Side-chain swaps in a minibinder for a guanylate cyclase domain-containing protein

The target was a guanylate cyclase domain-containing protein from a Gammaproteobacteria bacterium.

Target sequence: MQSGSAVTLPERLTQRSATLVTIDVTRCRHLLSQIDDGAERVLFLDDFYTLVTLHIEAGGGEVLKHMGDSVFALFDEDDCLEAITALSEMRAAFPAICRKRGLTPTDLRASVHIGEVIVGGFGPNGYRDALGTAAGVVFAMEGPGITVSEQVYRKLPSGARSPWQKRGGKISYHMT

Starting binder sequence: MKELEEALEELFDAFERKGISKEQAQERLKRFENAYDYLKEKGATEEQLELVLDAIEAIIDIYN

Backbone model:
């Protein structure tokens, strides 16, 4: 990739701009400590993945993978508002999921960023993923509630910007 | 199913109470229905499908 030409991607990989989302269970160790049985802790995580999948799919997005107490998902680059709506509704439903298993709820937090990724099947087993600098950005984002990068914030309609608060000293915005 | 159809009707009414246009509410309802069907097709258990209905009801509650 040093000859001055763009790299040709195999057909299983596609470069695209996308809205990238991470969803994490807040204080997950604390939440799961309310369950004595290790298998039941795993079944709760499966319920969490099911809740996330419902809302991501209903919002027009795609779940890419599960990572313990976290989920990585993708929406089209123009669907930032749809992603945020899905995340808000998911967070509203999360306490009921906890209470169904007799747990005192915690919360979900989410990060949203838009940028270029290469998407497709990676490695010899073809596991689906989205890789690139933008994926690194969304994984590194911190903040309470739903936190979005400046790139996402600037793509929101002007009428949808009022609930967002800029994080001090950072180029990101959050909504609790 | 009767439970899903009933929950979706209530969800539609909740969307309209929040000022979501009829067209947008119908589109969102269809996406929730498709997501439910997707989860069922992918092997969600009966308990997990009840969890999905509970999640839809939680959305209805925040709009009431």
């Amino acid at each position: 990739m040093q000859s001055g030409s763009a790299v040709t991607l195999p057909e299983r990989l596609t470069q695209r701009s996308a809205t990238l989302v991470t969803i994490d269970v807040t204080r997950c160790r604390h939440l799961l400590s309310q369950i004595d049985d290790g298998a039941e802790r795993v079944l709760f995580l499966d319920d969490f993945y099911t809740l996330v999948t419902l809302h991501i799919e209903a919002g027009g997005g795609e779940v890419l993978k599960h990572m313990g107490d976290s989920v990585f998902a993708l929406f089209d680059e123009d669907d930032c508002l749809e992603a945020i709506t899905a995340l808000s509704e998911m967070r509203a439903a999360f306490p009921a999921i906890c209470r169904k298993r007799g747990l005192t709820p915690t919360d979900l937090r989410a990060s949203v960023h838009i940028g270029e990724v290469i998407v497709g099947g990676f490695g010899p087993n073809g596991y689906r993923d989205a890789l690139g600098t933008a994926a690194g950005v969304v994984f590194a984002m911190e903040g309470p509630g739903i936190t979005v990068s400046e790139q996402v914030y600037r793509k929101l309609p002007s009428g949808a910007r009022s609930p967002w608060q800029k994080r001090g000293g950072k180029i990101s915005y959050h909504m609790t | 199913m009767k439970e899903l159809e009933e929950a979706l009707e209530e969800l539609f009414d909740a969307f309209e109470r929040k000022g979501i246009s009829k067209e947008q509410a119908q589109e969102r309802l269809k996406r929730f229905e498709n997501a439910y069907d997707y989860l069922k097709e992918k092997g969600a258990t009966e308990e997990q499908l009840e969890l999905v209905l509970d999640a839809i009801e939680a959305i209805i509650d925040i709009y009431n």

All structures and binding effects described here were computed, not measured.

The first variant changed alanine 55 to serine, in the binder's third helix. There was reason to expect stronger binding. Alanine had only grazed the target's Leu51, Leu54, His55 and Ala93, whereas serine hydrogen-bonded to His55. Its hydroxyl probably supplied a polar partner while adding little bulk. This variant became the baseline.

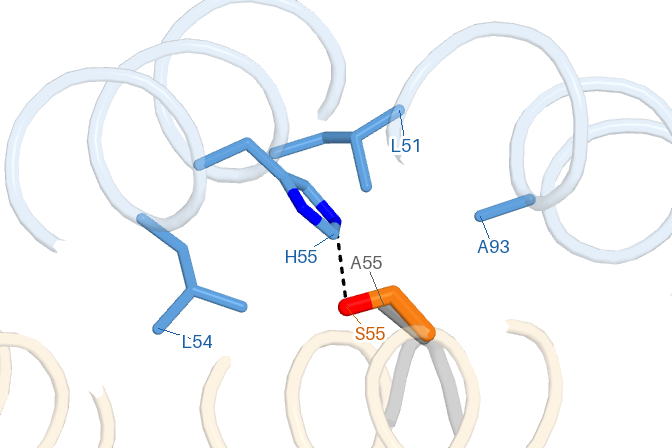
Alanine 55 to serine near target His55 and Leu54, with the old side chain gray, the new one orange and target residues blue. In every panel, a dashed line is a polar contact in that particular model; the text counts only contacts that most of the models share.

Next came leucine 39 to phenylalanine in the second helix, with leucine 51 to phenylalanine and isoleucine 62 to leucine in the third. Predicted affinity was essentially neither gained nor lost. Each new side chain kept its predecessor's target partners, suggesting some room for other hydrophobic shapes. The baseline stayed.

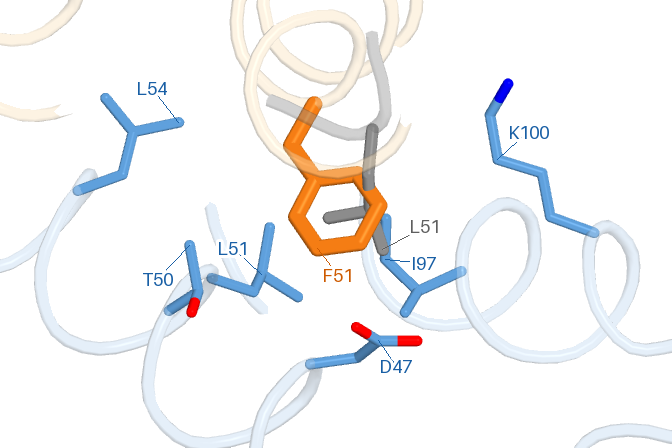
Binder leucine 51 to phenylalanine, beside target Asp47, Thr50, Leu51 and Ile97.

Introduced into the third helix, glutamine 48 to lysine was a large setback for predicted binding. Glutamine had hydrogen-bonded to the target's Asp46, Asp47 and Thr50; lysine formed salt bridges with just the aspartates. The second helix also lost contacts, so charge pairing may not have repaid the losses in this setting.

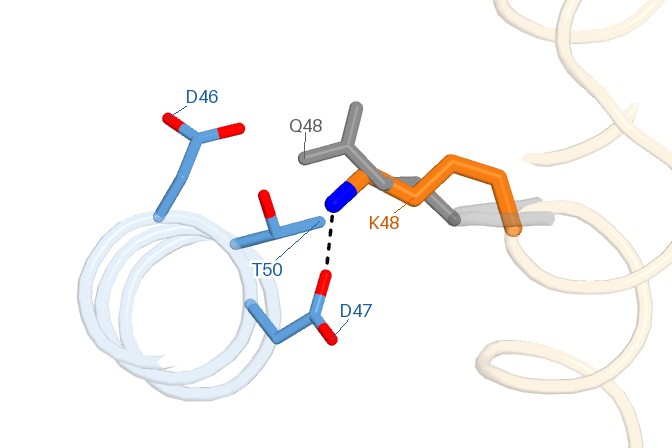
Glutamine 48 to lysine, beside target Asp46, Asp47 and Thr50.

With leucine 39 to alanine, glutamate 50 to aspartate and tyrosine 63 to arginine engineered in, the target was predicted to find the binder a far looser partner. No reliable complex emerged. Removing the leucine that lay against target Thr50, Thr53 and Leu54, or the third-helix tyrosine bonded to target Glu89, could have contributed.

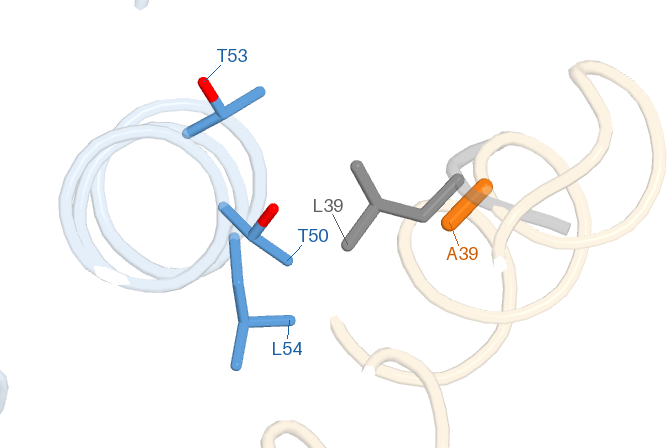
Leucine 39 to alanine, with target Thr50, Thr53 and Leu54.

The fifth variant combined phenylalanine 32 to glutamate in the second helix with valine 52 to leucine and aspartate 54 to histidine in the third. Much weaker binding was expected, and the binder's placement was uncertain. A charge facing the target's nonpolar Leu54 and Ala58 was a plausible cause, as was removing the acid paired with its Lys100.

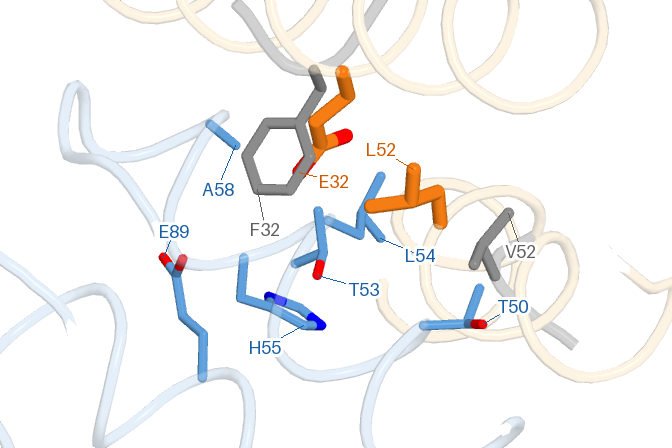
Phenylalanine 32 to glutamate and valine 52 to leucine, overlaid on the baseline pose near target Leu54, His55 and Ala58.

As a result of changing the binder's leucine 51 to isoleucine, predicted affinity was lost. Isoleucine kept the target's Asp47, Leu51 and Ile97 and added Thr50, so local contacts did not explain the decline. Farther away, binder Ala35 and Leu39 lost touch with target Glu57 and Thr53, respectively.

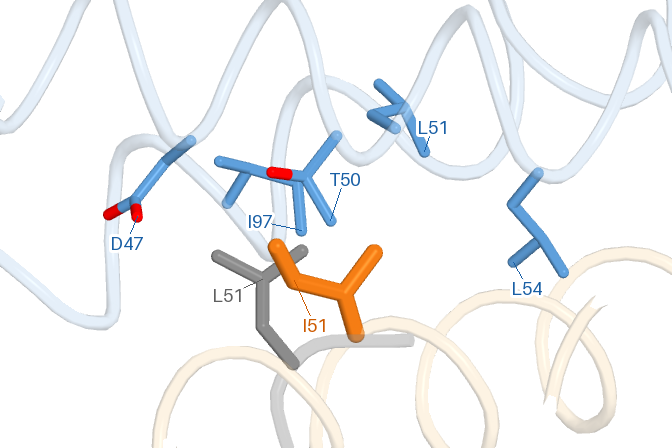
Binder leucine 51 to isoleucine, among target Asp47, Thr50, Leu51 and Ile97.

Introduced together into the second helix, arginine 28 to histidine, arginine 31 to lysine and alanine 35 to lysine were a major setback for modelled binding. The binder sat differently, with His28 and Lys31 near target Glu82. Its Lys35 took over Arg28's salt bridge to target Glu89, suggesting that relocating positive charge had encouraged the move.

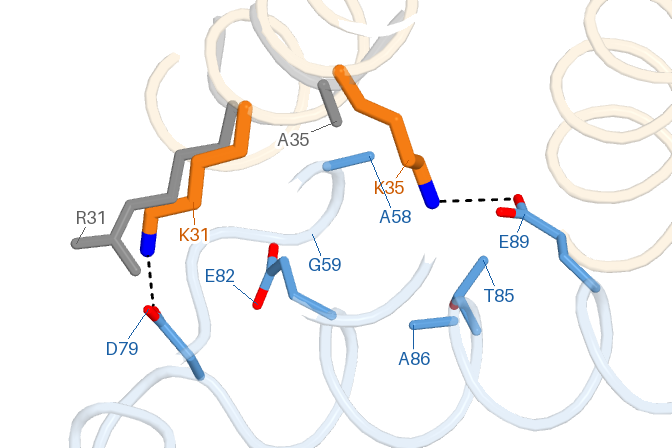
Alanine 35 to lysine and arginine 31 to lysine, with the binders superimposed near target Asp79, Glu82 and Glu89.

With arginine 31 to tyrosine, plus glutamate 47 to glutamine and glutamate 50 to glutamine in the third helix, the binder was predicted to be a much looser partner. Tyrosine traded a hydrogen bond to the target's Gly59 backbone for one to Glu57. The glutamines, like the glutamates, only skimmed the target around Lys100 and Arg101, but removing negative charge there may have cost attraction.

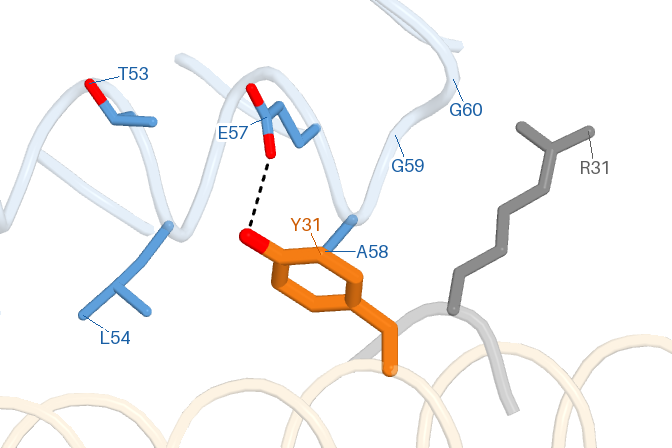
Arginine 31 to tyrosine, near target Leu54, Glu57, Ala58 and Gly59.

Then came phenylalanine 32 to tyrosine, leucine 39 to phenylalanine and glutamine 48 to lysine. There was reason to expect far weaker binding. Tyrosine added hydrogen bonds to target His55 and Glu89, and lysine again paired with the aspartates, but binder Phe39 reached only target Thr50. The polar gains perhaps failed to offset the thinner packing.

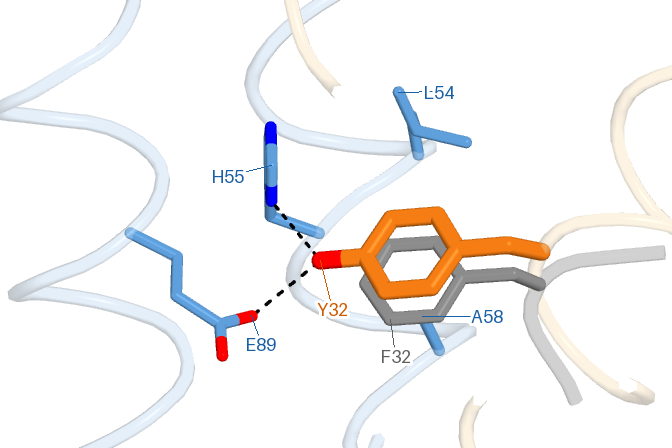
Phenylalanine 32 to tyrosine, with target Leu54, His55, Ala58 and Glu89.

As a result of leucine 51 to phenylalanine, isoleucine 56 to methionine and isoleucine 62 to glutamate, all in the third helix, computed affinity fell sharply. Phenylalanine left target Leu51 for Lys100 and Arg101, while methionine kept the contact with target Leu54. Glutamate gave up isoleucine's packing against target Glu89 and Ala92, possibly because the two acids repelled.

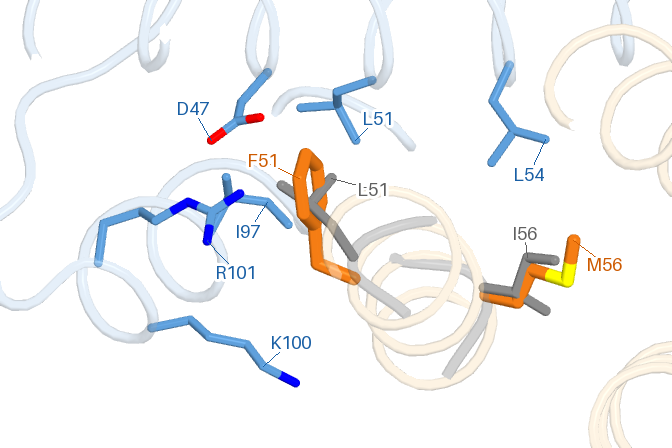
Binder leucine 51 to phenylalanine and isoleucine 56 to methionine, near target Leu54, Ile97, Lys100 and Arg101.

Introduced into the first helix, phenylalanine 15 to tyrosine was a severe setback for predicted binding. Phenylalanine had made no lasting target contact, and the added hydroxyl reached Glu89. Meanwhile, binder Leu39 came away from target Thr53 and Leu54, so the hydrogen bond may have cost packing in this baseline.

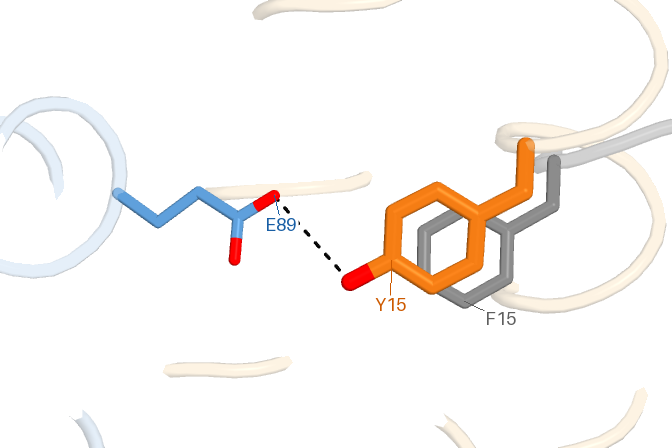
Phenylalanine 15 to tyrosine, beside target Glu89.

Given arginine 28 to tyrosine, arginine 31 to leucine and leucine 39 to valine, the binder was expected to be a far looser partner. The salt bridge to target Glu89 became a hydrogen bond, the bond to its Gly59 backbone vanished, and the shorter valine touched only its Thr53. Any of these losses could have mattered.

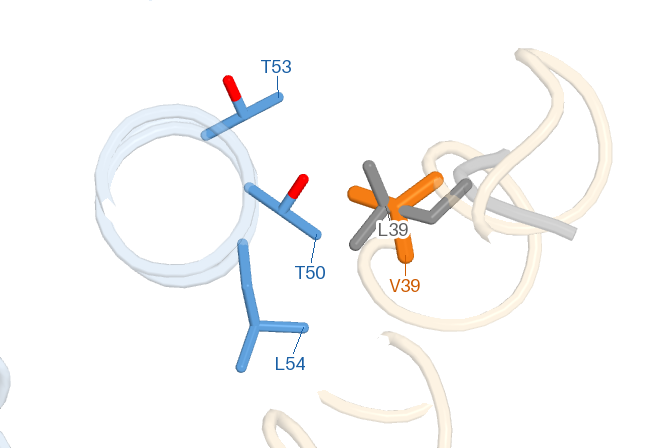
Leucine 39 to valine, with target Thr50, Thr53 and Leu54.

The next variant joined arginine 31 to lysine, glutamate 47 to isoleucine and leucine 51 to isoleucine. There was reason to expect stronger binding. Binder Ile47 rested against target Lys100 and Arg101, whose long carbon chains offer nonpolar surface, where glutamate had merely brushed Arg101. Lysine bonded to the target's backbone at Glu57 instead of Gly59. Since binder Ile51 had fared worse alone, its companions or the combination presumably brought the gain. All three entered the baseline.

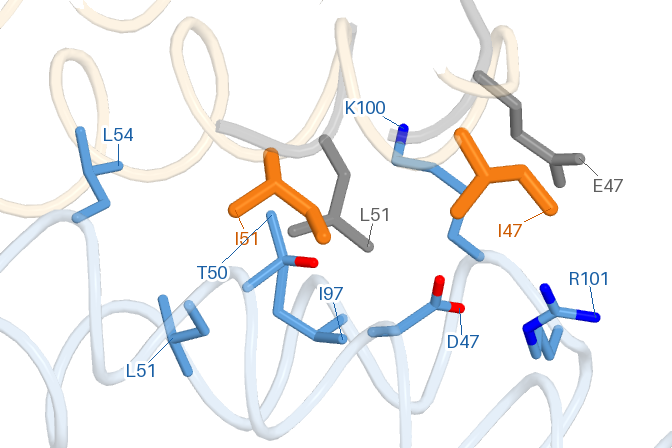
Binder leucine 51 to isoleucine and glutamate 47 to isoleucine, near target Leu51, Ile97, Lys100 and Arg101.

With isoleucine 62 to leucine alone, predicted affinity was about unchanged. Both isomers lay against target Glu89 and Ala92, so branching seemed to matter little here. The baseline kept isoleucine.

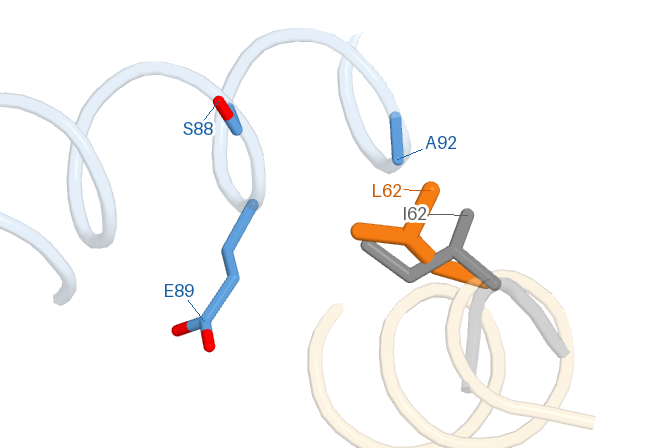
Isoleucine 62 to leucine, beside target Ser88, Glu89 and Ala92.

Introduced together, phenylalanine 32 to valine and the third-helix swaps alanine 58 to valine and isoleucine 59 to phenylalanine were a large setback for modelled binding. The binder shifted, and its Phe59 took over the target's Leu54, His55 and Ala58 from the ring removed at position 32. Its Val58 lost alanine's hold on target Ala92 and Ala93. Redistributing bulk apparently spoiled the fit.

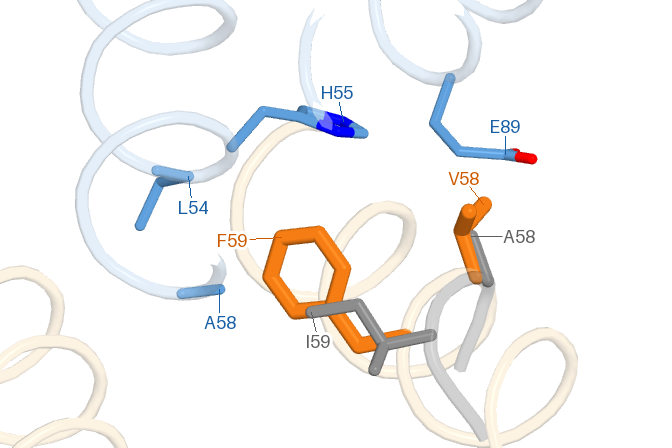
Binder isoleucine 59 to phenylalanine and alanine 58 to valine, with the binders superimposed near target Leu54, His55 and Glu89.

With arginine 28 to aspartate, phenylalanine 32 to leucine and serine 55 to arginine built in, the target was predicted to find a much looser partner. The binder could not be placed with confidence. An acid had replaced the salt-bridge partner of target Glu89, and a long cation had replaced the serine against target His55, making repulsion and crowding reasonable suspects.

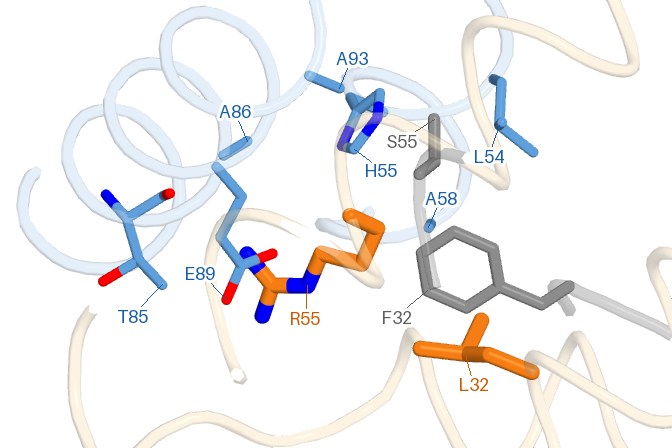
Serine 55 to arginine and phenylalanine 32 to leucine, overlaid on the baseline pose near target Leu54, His55 and Glu89.

Another variant carried glutamate 50 to aspartate, isoleucine 51 to asparagine and valine 52 to leucine. Far weaker binding was to be expected. The binder moved, and all three positions lost steady contact with the target. Polar asparagine may have been ill suited to the target's Leu51 and Ile97, though it was not tested alone.

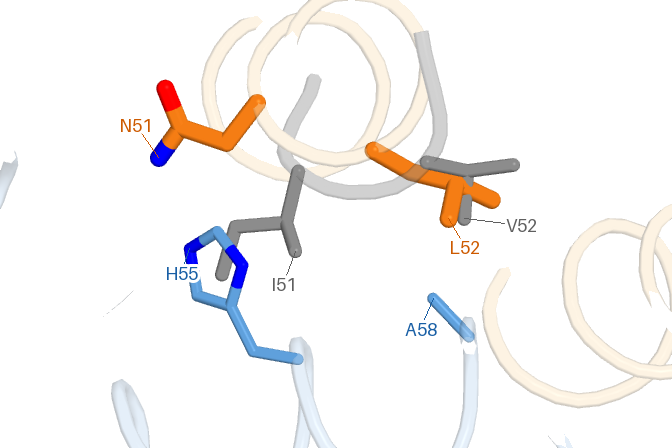
Isoleucine 51 to asparagine and valine 52 to leucine, with the binders superimposed near target His55 and Ala58.

As a result of glutamate 50 to tryptophan, computed affinity was lost. The ring still leaned on target Lys100 but could not replace glutamate's salt bridge, suggesting that charge mattered more than bulk here.

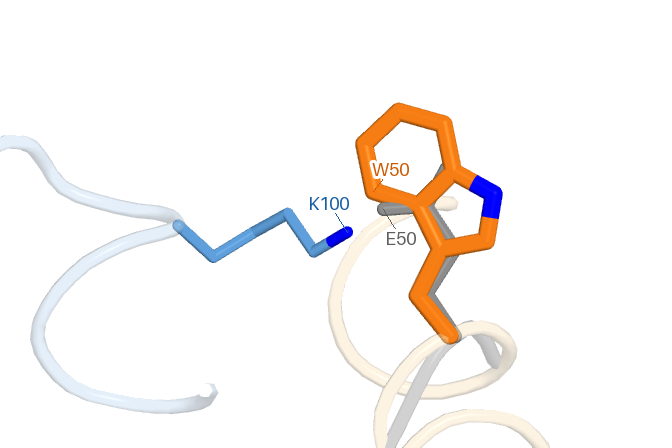
Glutamate 50 to tryptophan, beside target Lys100.

Introduced together, phenylalanine 15 to tyrosine, glutamine 48 to lysine and glutamate 50 to aspartate were an improvement for predicted binding. Tyrosine hydrogen-bonded to target Glu89, which lost its bridge to binder Arg28. Lysine replaced glutamine's hydrogen bonds with salt bridges to target Asp46 and Asp47, despite the target's nearby Arg101, and aspartate preserved the bridge to target Lys100. The first two swaps had each fared far worse alone on an earlier baseline, a reversal the contacts did not fully explain. All three were kept.

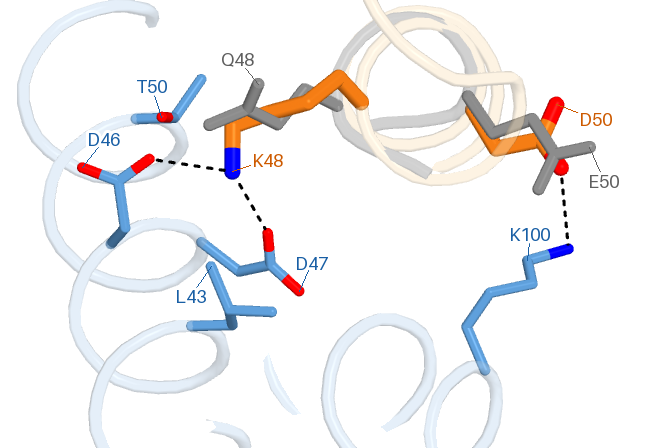
Glutamine 48 to lysine and glutamate 50 to aspartate, near target Asp46, Asp47, Thr50 and Lys100.

That variant was the best overall, with a confidently modelled interface and far better predicted binding than the start. It had acquired Tyr15, Lys31, Ile47, Lys48, Asp50, Ile51 and Ser55.

Final binder sequence: MKELEEALEELFDAYERKGISKEQAQERLKKFENAYDYLKEKGATEIKLDIVLDSIEAIIDIYN

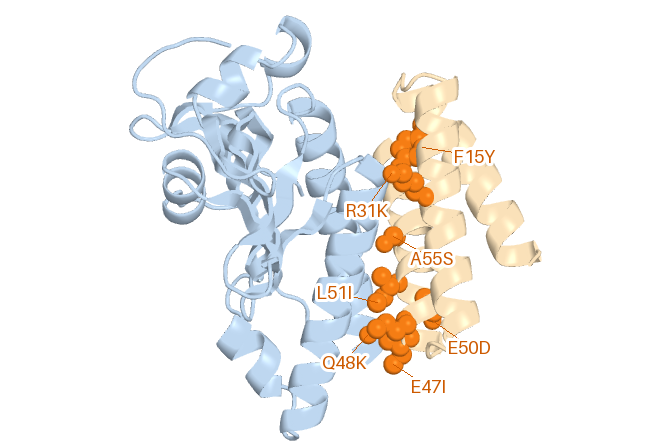
The final complex, with the target pale blue, the binder pale orange and side chains that differ from the start as orange spheres.

So what did this target want? The predictions favored a nonpolar core, carried mainly by the binder's third helix: Ile51 against target Leu51 and Ile97, Val52 and the second helix's Phe32 against target Leu54, a small Ala58 against target Ala92 and Ala93, and isoleucine or leucine at position 62. Around it, they favored a small hydroxyl at binder position 55 for target His55, acids at 50 and 54 for target Lys100, and hydrogen-bond donors such as Tyr63 for target Glu89. The binder's Tyr15, Lys31, Ile47, Lys48, Asp50 and Ile51 were favored only in combinations.

The predictions went against losing the acid at binder position 50, and against variants that put charged or polar groups into the nonpolar contacts, shortened Leu39 or added bulk at positions 55, 58 and 59, though most of that evidence came from grouped swaps. An added hydrogen bond or salt bridge did not guarantee better predicted binding, because its value depended on the rest of the binder.